Designing a minibinder against a Terrabacteria endonuclease

Target, possibly one domain of the endonuclease: MSFVYLLHFDQPIAPGKHTTQHYIGYANDLAARLQEHECGRGARLTQVARARGIGWVVARLWHGDRGLERRLKNRKEAPDLCPICGRALLVRYADEIPAVDIERHVMPF

Starting binder: QTLEENYNRILLRIRRGFTPKQREKEVEEFKKLPKEEAQEYLKIFIVAAKTPEDKEFLREALEAV

Predicted starting complex, target first:
């Protein structure tokens, strides 16, 4: 089964004027791909994070293909997709709060 | 709730850790899924979990579904 996924880094990766804190990826074996990231054989951004002692969490999944990955990357608004940072928080933290019109937020792009 | 919302709820729990009550609830939810689907998600969540205790719980859940 194929997934698009969002990593949220515990702090910004690229200090200076840019505050990159997310990575969007694709995998047809997500468990194996996540292990590659943890072992230092993953993406360049996760290798940089490891070198700087920056951890991450898996913040979000989608069922999707490379087309979805490309569309999400092209938005260039990764914090808005992240339930930790962005407006998607209501969807994932609704255990104690009534669901807000989730259908209007599922396809913001 | 959509399928995506269910996965992302579990990712939230993994980030925070599971209480014993939440562990019981989540096993019941995993058993409602088709077996192959539940197993694929549990393998992902085992890698994503932050503590040995949660990893052990998720491995036990994987065997139970």

Every structure and every effect on binding here was a computational prediction, not a measurement.

Mutant 1. Carrying Y41->H and F45->K, the binder was predicted to bind far worse than the starting design, our running best. In binder helix 3, Y41 had packed against target M1, F3 and H63 and hydrogen-bonded to H63, while F45 had no steady contact. No reliable pose emerged, and neither mutation could be singled out.

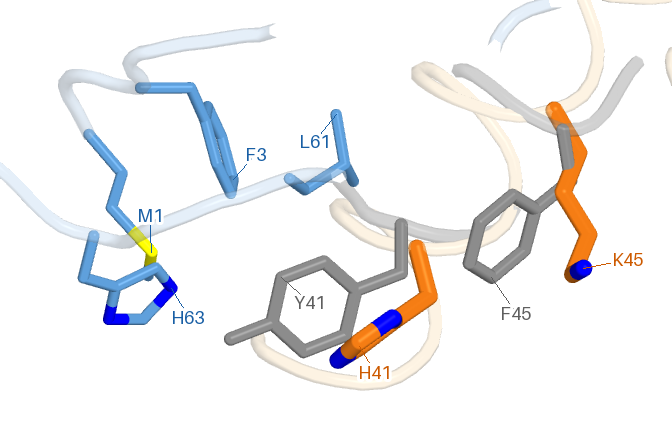
Y41->H and F45->K laid onto the earlier pose, with old side chains gray, new ones orange, and target M1, F3, L61 and H63 blue. Throughout, dashed lines are the polar contacts of just the one model drawn; only those that persist from model to model count as bonds in the text.

Mutant 2. Under V47->L, predicted affinity went down. This helix 3 valine had touched target A31 and L34, but leucine kept only A31. The longer side chain probably fitted that helical surface less well.

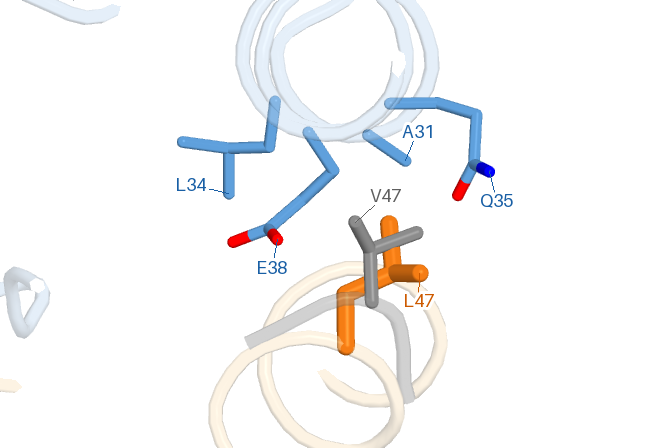
V47->L beside target A31 and L34.

Mutant 3. We looked at L11->Y with E40->R, and the predicted call was sharply reduced binding. From helix 1, L11 had rested on target V58, R60 and L61, while E40, in helix 3, had hydrogen-bonded to the backbone of target M1. Extra bulk or the reversed charge could have been responsible, but there was no dependable pose to inspect.

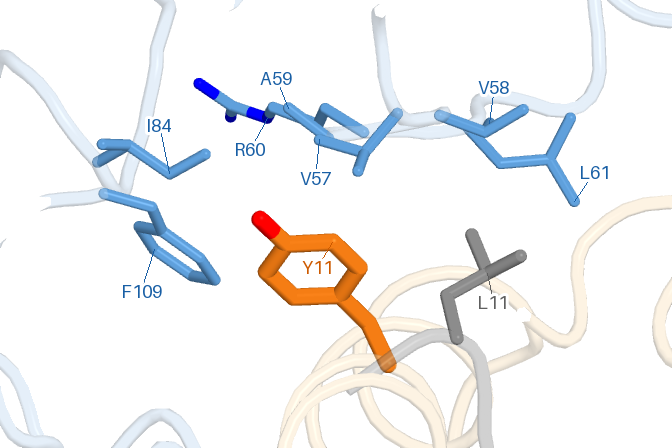
L11->Y near target V58, R60 and L61.

Mutant 4. Here's what N8->T did in the prediction: it left affinity about unchanged. In helix 1, asparagine had touched target R60 and hydrogen-bonded to the L61 backbone. Threonine lay against target P83 and Y93 instead, and binder R15 gained a salt bridge to target D101, perhaps compensating. We kept N8.

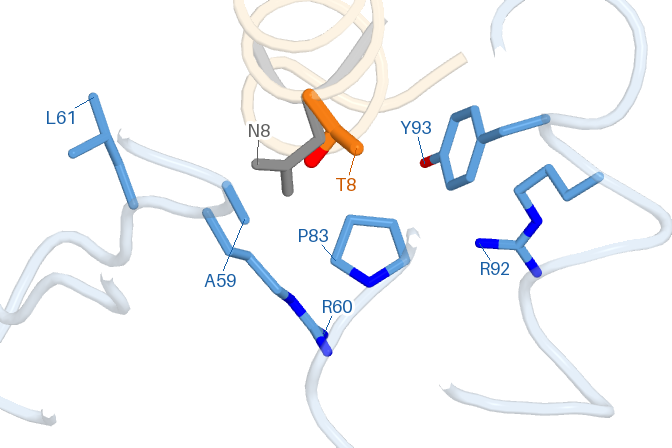
N8->T among target R60, L61, P83 and Y93.

Mutant 5. Carrying R15->K, A48->L and K50->R, the binder was expected to bind far worse than the running best. Binder position 15 kept target V57 but lost I84. Leucine 48 reached target L34 as well as V58, while binder V47 lost L34, suggesting crowding. In the binder's loop, arginine 50 lacked lysine's hydrogen bond to the target W56 backbone. Any of these could have contributed.

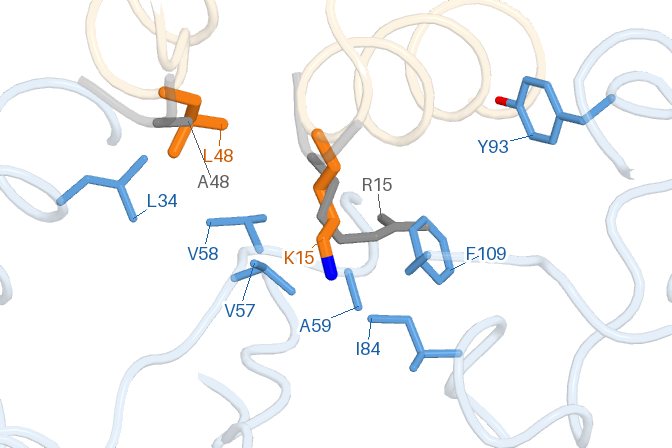
R15->K and A48->L near target L34, V57, V58 and I84.

Mutant 6. Under R15->D, computed affinity held roughly steady. Aspartate still touched target V57 but lost I84, so neither that contact nor the positive charge seemed essential at this helix 1 position. R15 stayed.

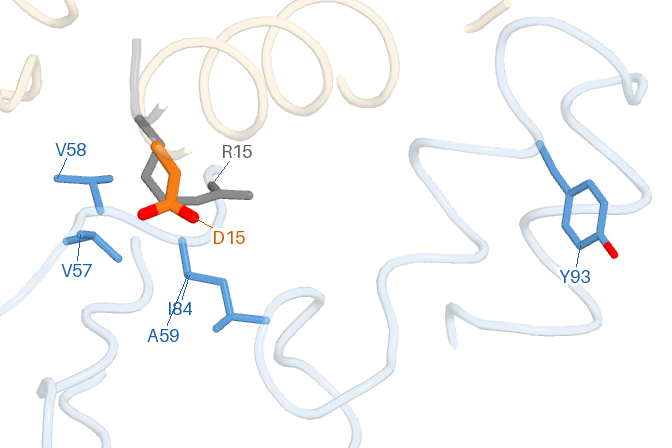
R15->D beside target V57 and I84.

Mutant 7. Next came E40->F alone, predicted to reduce binding severely. No convincing pose remained. Phenylalanine's side chain cannot make glutamate's hydrogen bond to the target M1 backbone, so this spot probably needed a polar partner.

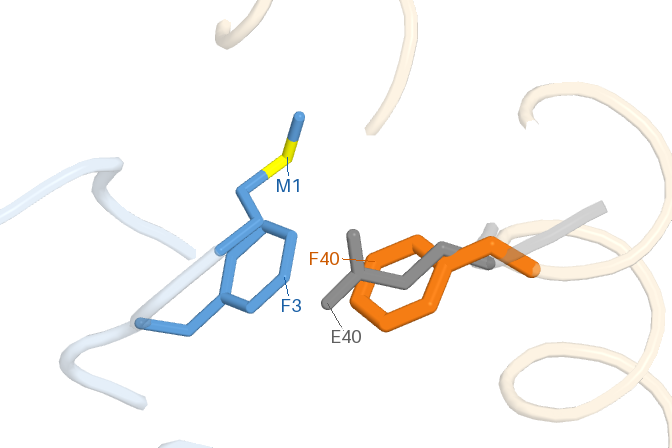
E40->F near target M1 and F3.

Mutant 8. Here's what R15->M, E40->F and F45->L did: they lowered predicted affinity drastically, again leaving the pose uncertain. Replacing binder E40, the partner of target M1, had done that by itself, so we learned little about the other two mutations.

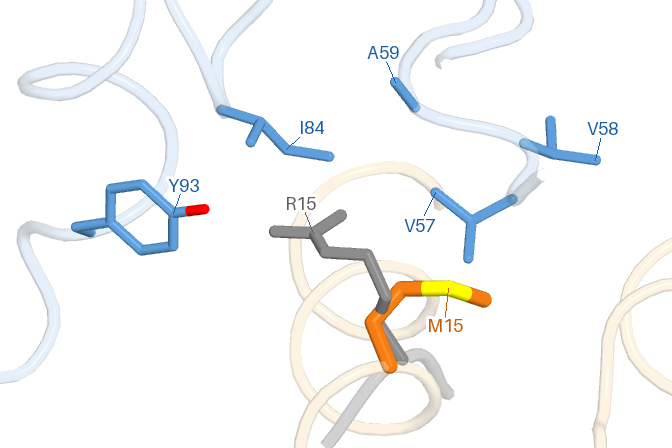
R15->M laid onto the earlier pose, near target V57 and I84.

Mutant 9. Carrying R15->N, F45->K and A48->R, the binder was modelled as binding far worse than the running best, with no trustworthy pose. Position 15 had tolerated aspartate, so suspicion fell more on the new helix 3 charges, including a long arginine where alanine had met hydrophobic target V58.

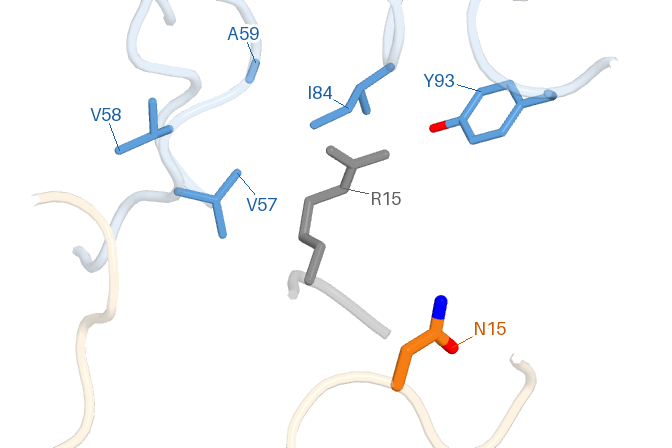
R15->N laid onto the earlier pose, near target V57 and I84.

Mutant 10. Under Y41->L and A48->Y, predicted affinity fell steeply, and the binder found no settled placement. Leucine could not supply tyrosine's hydrogen bond to target H63, and a ring at position 48 may have crowded target V58. Their effects could not be separated.

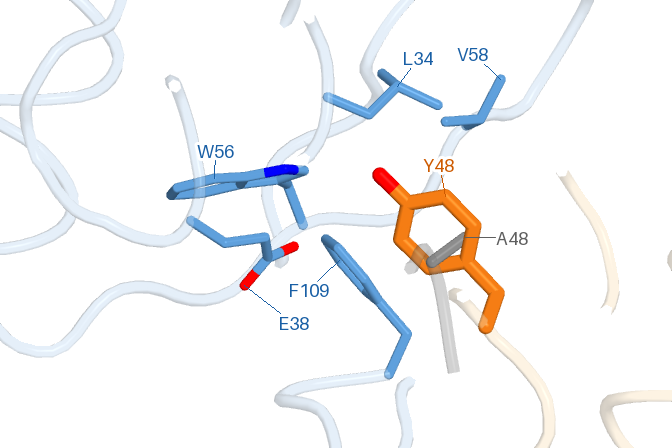
A48->Y near target L34, W56 and V58.

Mutant 11. We looked at E5->A, and the predicted call was enhanced binding. In helix 1, glutamate had only grazed target R92, whereas alanine packed on target Y93. Binder Y7 gained target L61, though binder L12 lost Y93. The small, helix-favoring residue may have helped this helix settle. This became the running best.

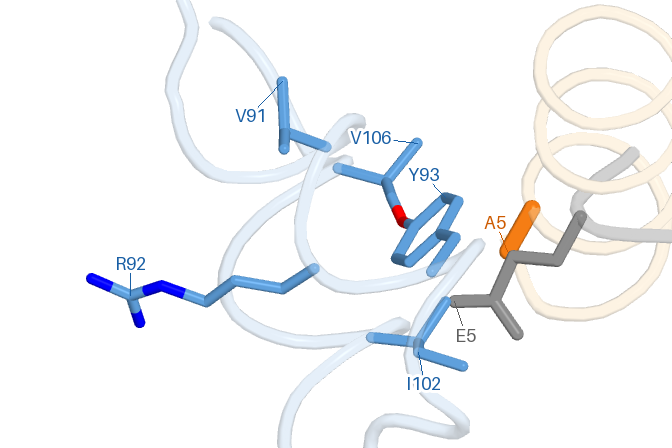
E5->A beside target R92 and Y93.

Mutant 12. Here's what L3->I and L11->M did: they lowered predicted affinity. Isoleucine 3 sat more firmly on target H63, but methionine 11 kept only target V58, losing R60 and L61. The pose shifted, and binder N8 lost its hydrogen bond to the target L61 backbone. Poorer packing at position 11 was a plausible cause, though not isolated.

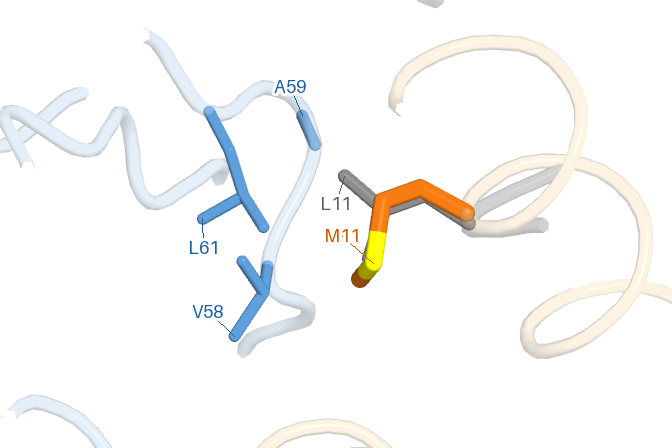
L11->M near target V58 and L61, with the old binder laid onto the new pose.

Mutant 13. Carrying N6->F and R13->Y, the binder was predicted to bind better than the running best. Arginine 13 had only brushed target Y93 and E96, and neither new helix 1 ring held a steady target contact, so the contacts did not explain the gain. Both mutations were carried forward.

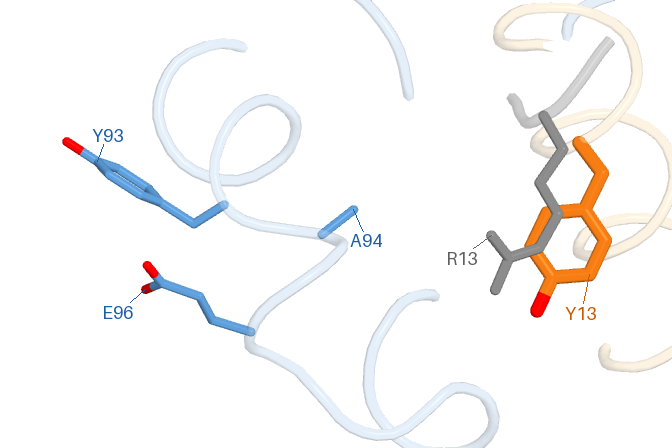
R13->Y near target Y93 and E96.

Mutant 14. Under A5->E, Y7->L and K25->R, computed affinity went up. The restored glutamate 5 formed a salt bridge with target R92, and arginine 25, in helix 2, reached target P98. Leucine 7 gave up tyrosine's packing on target L61 and H63 and its hydrogen bond to the H63 backbone. Binder E4 now bonded to that backbone, while binder F45 gained target L61 and binder L12 regained target Y93. The credit could not be divided, and all three mutations entered the running best.

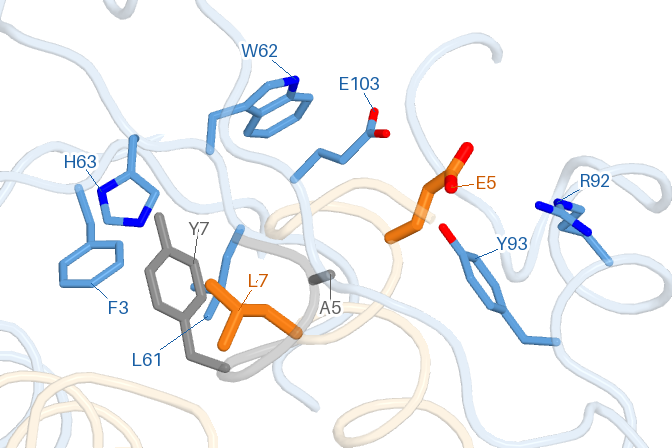
Y7->L and A5->E near target L61, H63 and R92.

Mutant 15. We tried E29->M, and the predicted call was essentially no effect on binding. In helix 2, glutamate had skimmed target V100 and I102, and methionine packed on I102. Losing binder E5's salt bridge and L12's contact with target Y93 may have offset that. We kept E29.

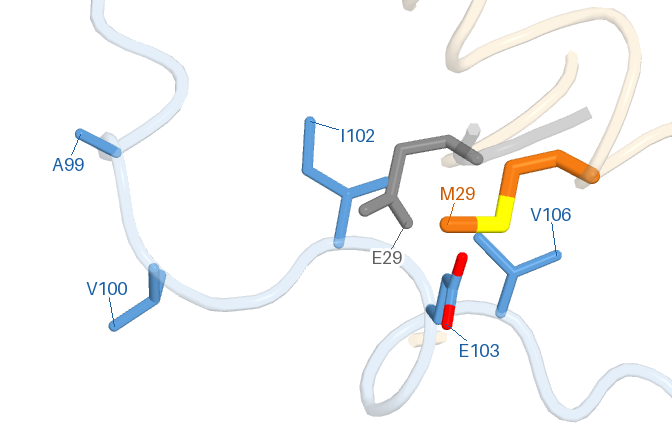
E29->M near target V100 and I102.

Mutant 16. Here's what A48->I did: it lowered predicted affinity greatly. Isoleucine still touched target V58, but the pose moved. Binder V47 lost target L34, and binder E4 and K50 lost their hydrogen bonds to the target backbone. The site apparently had little room beyond alanine, consistent with every larger residue tried there.

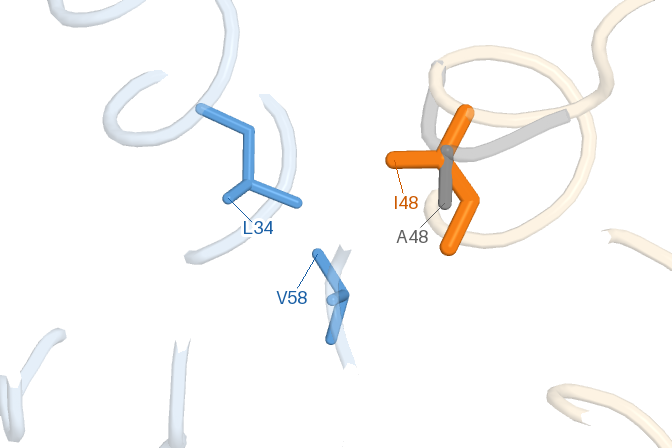
A48->I beside target L34 and V58.

Mutant 17. Carrying F6->R, the binder was expected to bind much like the running best. Phenylalanine had by now settled against target I102, whereas arginine found no steady partner. The pose shifted, binder E4 gained target W62, and binder E5 lost its salt bridge. The ring seemed dispensable, but F6 stayed.

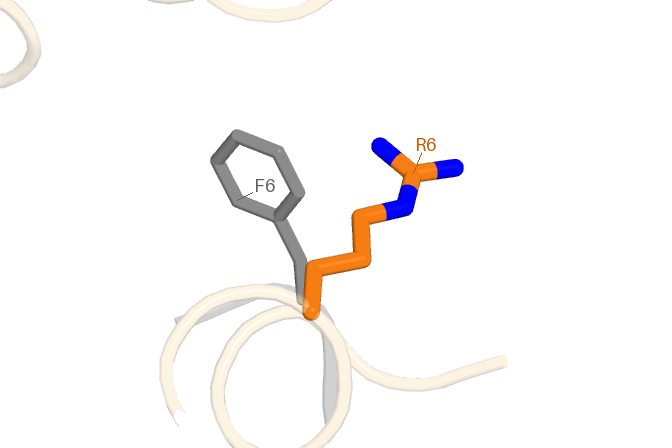
F6->R with the old binder laid onto the new pose and no target residue close enough to draw.

Mutant 18. Under Y13->F, E29->F and E40->D, predicted affinity dropped sharply. Binder position 13 lost target D95, and phenylalanine 29 met target L90. In a shifted pose, aspartate 40 had left target M1 for a salt bridge with R92, and binder Y41 lost its hydrogen bond to target H63. Aspartate may have been too short to hold M1, though it was not tested alone.

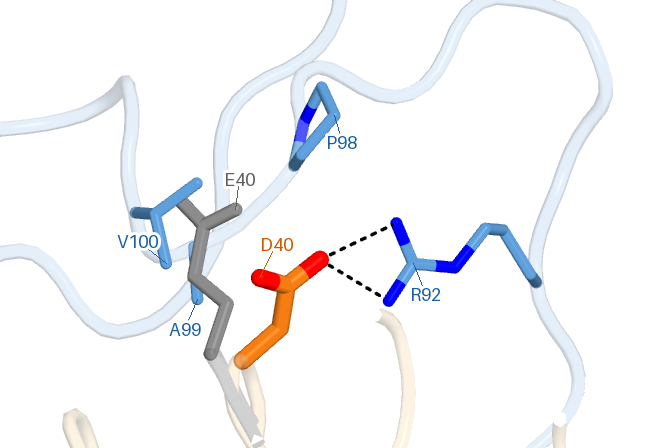
E40->D near target R92 and A99, with the old binder laid onto the new pose.

Mutant 19. We looked at Y13->F, R25->N and Y41->R, and the predicted call was reduced binding. Phenylalanine 13 traded target D95 for Y93, and asparagine 25 lost target P98. Arginine 41 scarcely reached target M1 and lost F3 and H63. Losing that aromatic packing probably mattered, but the other mutations may have too.

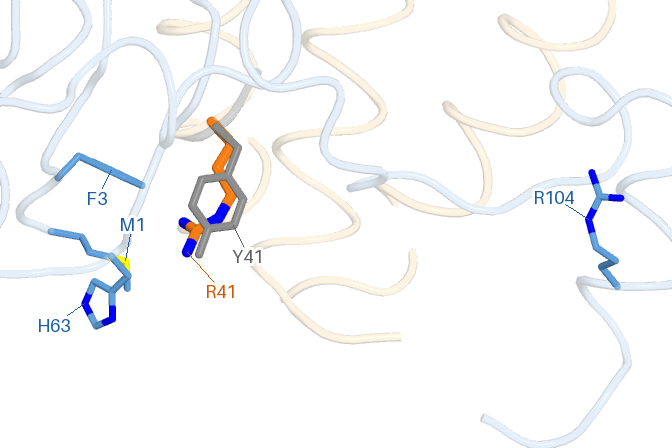
Y41->R near target M1, F3 and H63.

The overall best was mutant 14, predicted to bind far better than the start, with a confidently modelled interface. It carried N6->F, Y7->L, R13->Y and K25->R, with position 5 back at glutamate.

Final binder: QTLEEFLNRILLYIRRGFTPKQREREVEEFKKLPKEEAQEYLKIFIVAAKTPEDKEFLREALEAV

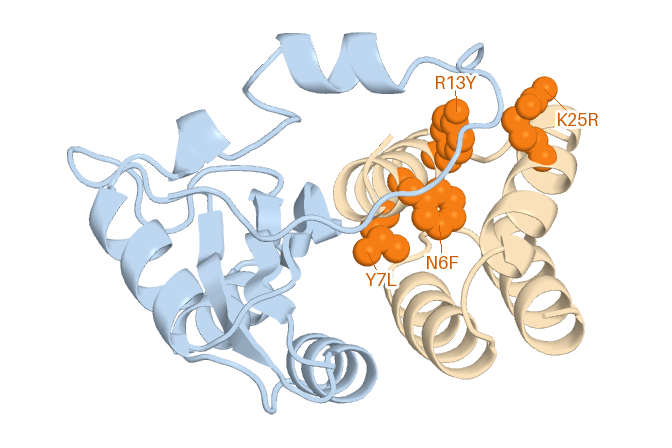
The final complex, with the target pale blue, the binder pale orange, and side chains that differ from the start as orange spheres.

So what did this target want? The predictions favored a close fit from binder helix 3: glutamate at 40 to hydrogen-bond with the target M1 backbone, alanine at 48 against target V58, and valine at 47 against target L34. They also favored keeping tyrosine at 41, against target M1, F3 and H63, and leucine at 11, across target V58, R60 and L61, although those two were only changed alongside other mutations. Binder I44, packed on target F3, L30 and A31, was never varied.

Around that core, binder E4, N8 and K50 hydrogen-bonded to the backbone of the target's strands, though N8 could be replaced. Binder positions 6, 15 and 29 also tolerated very different side chains, and the predicted gains came from mutants altered in helices 1 and 2. The predictions argued against adding bulk at 47 or 48, replacing glutamate 40, or assuming that a new contact meant tighter binding.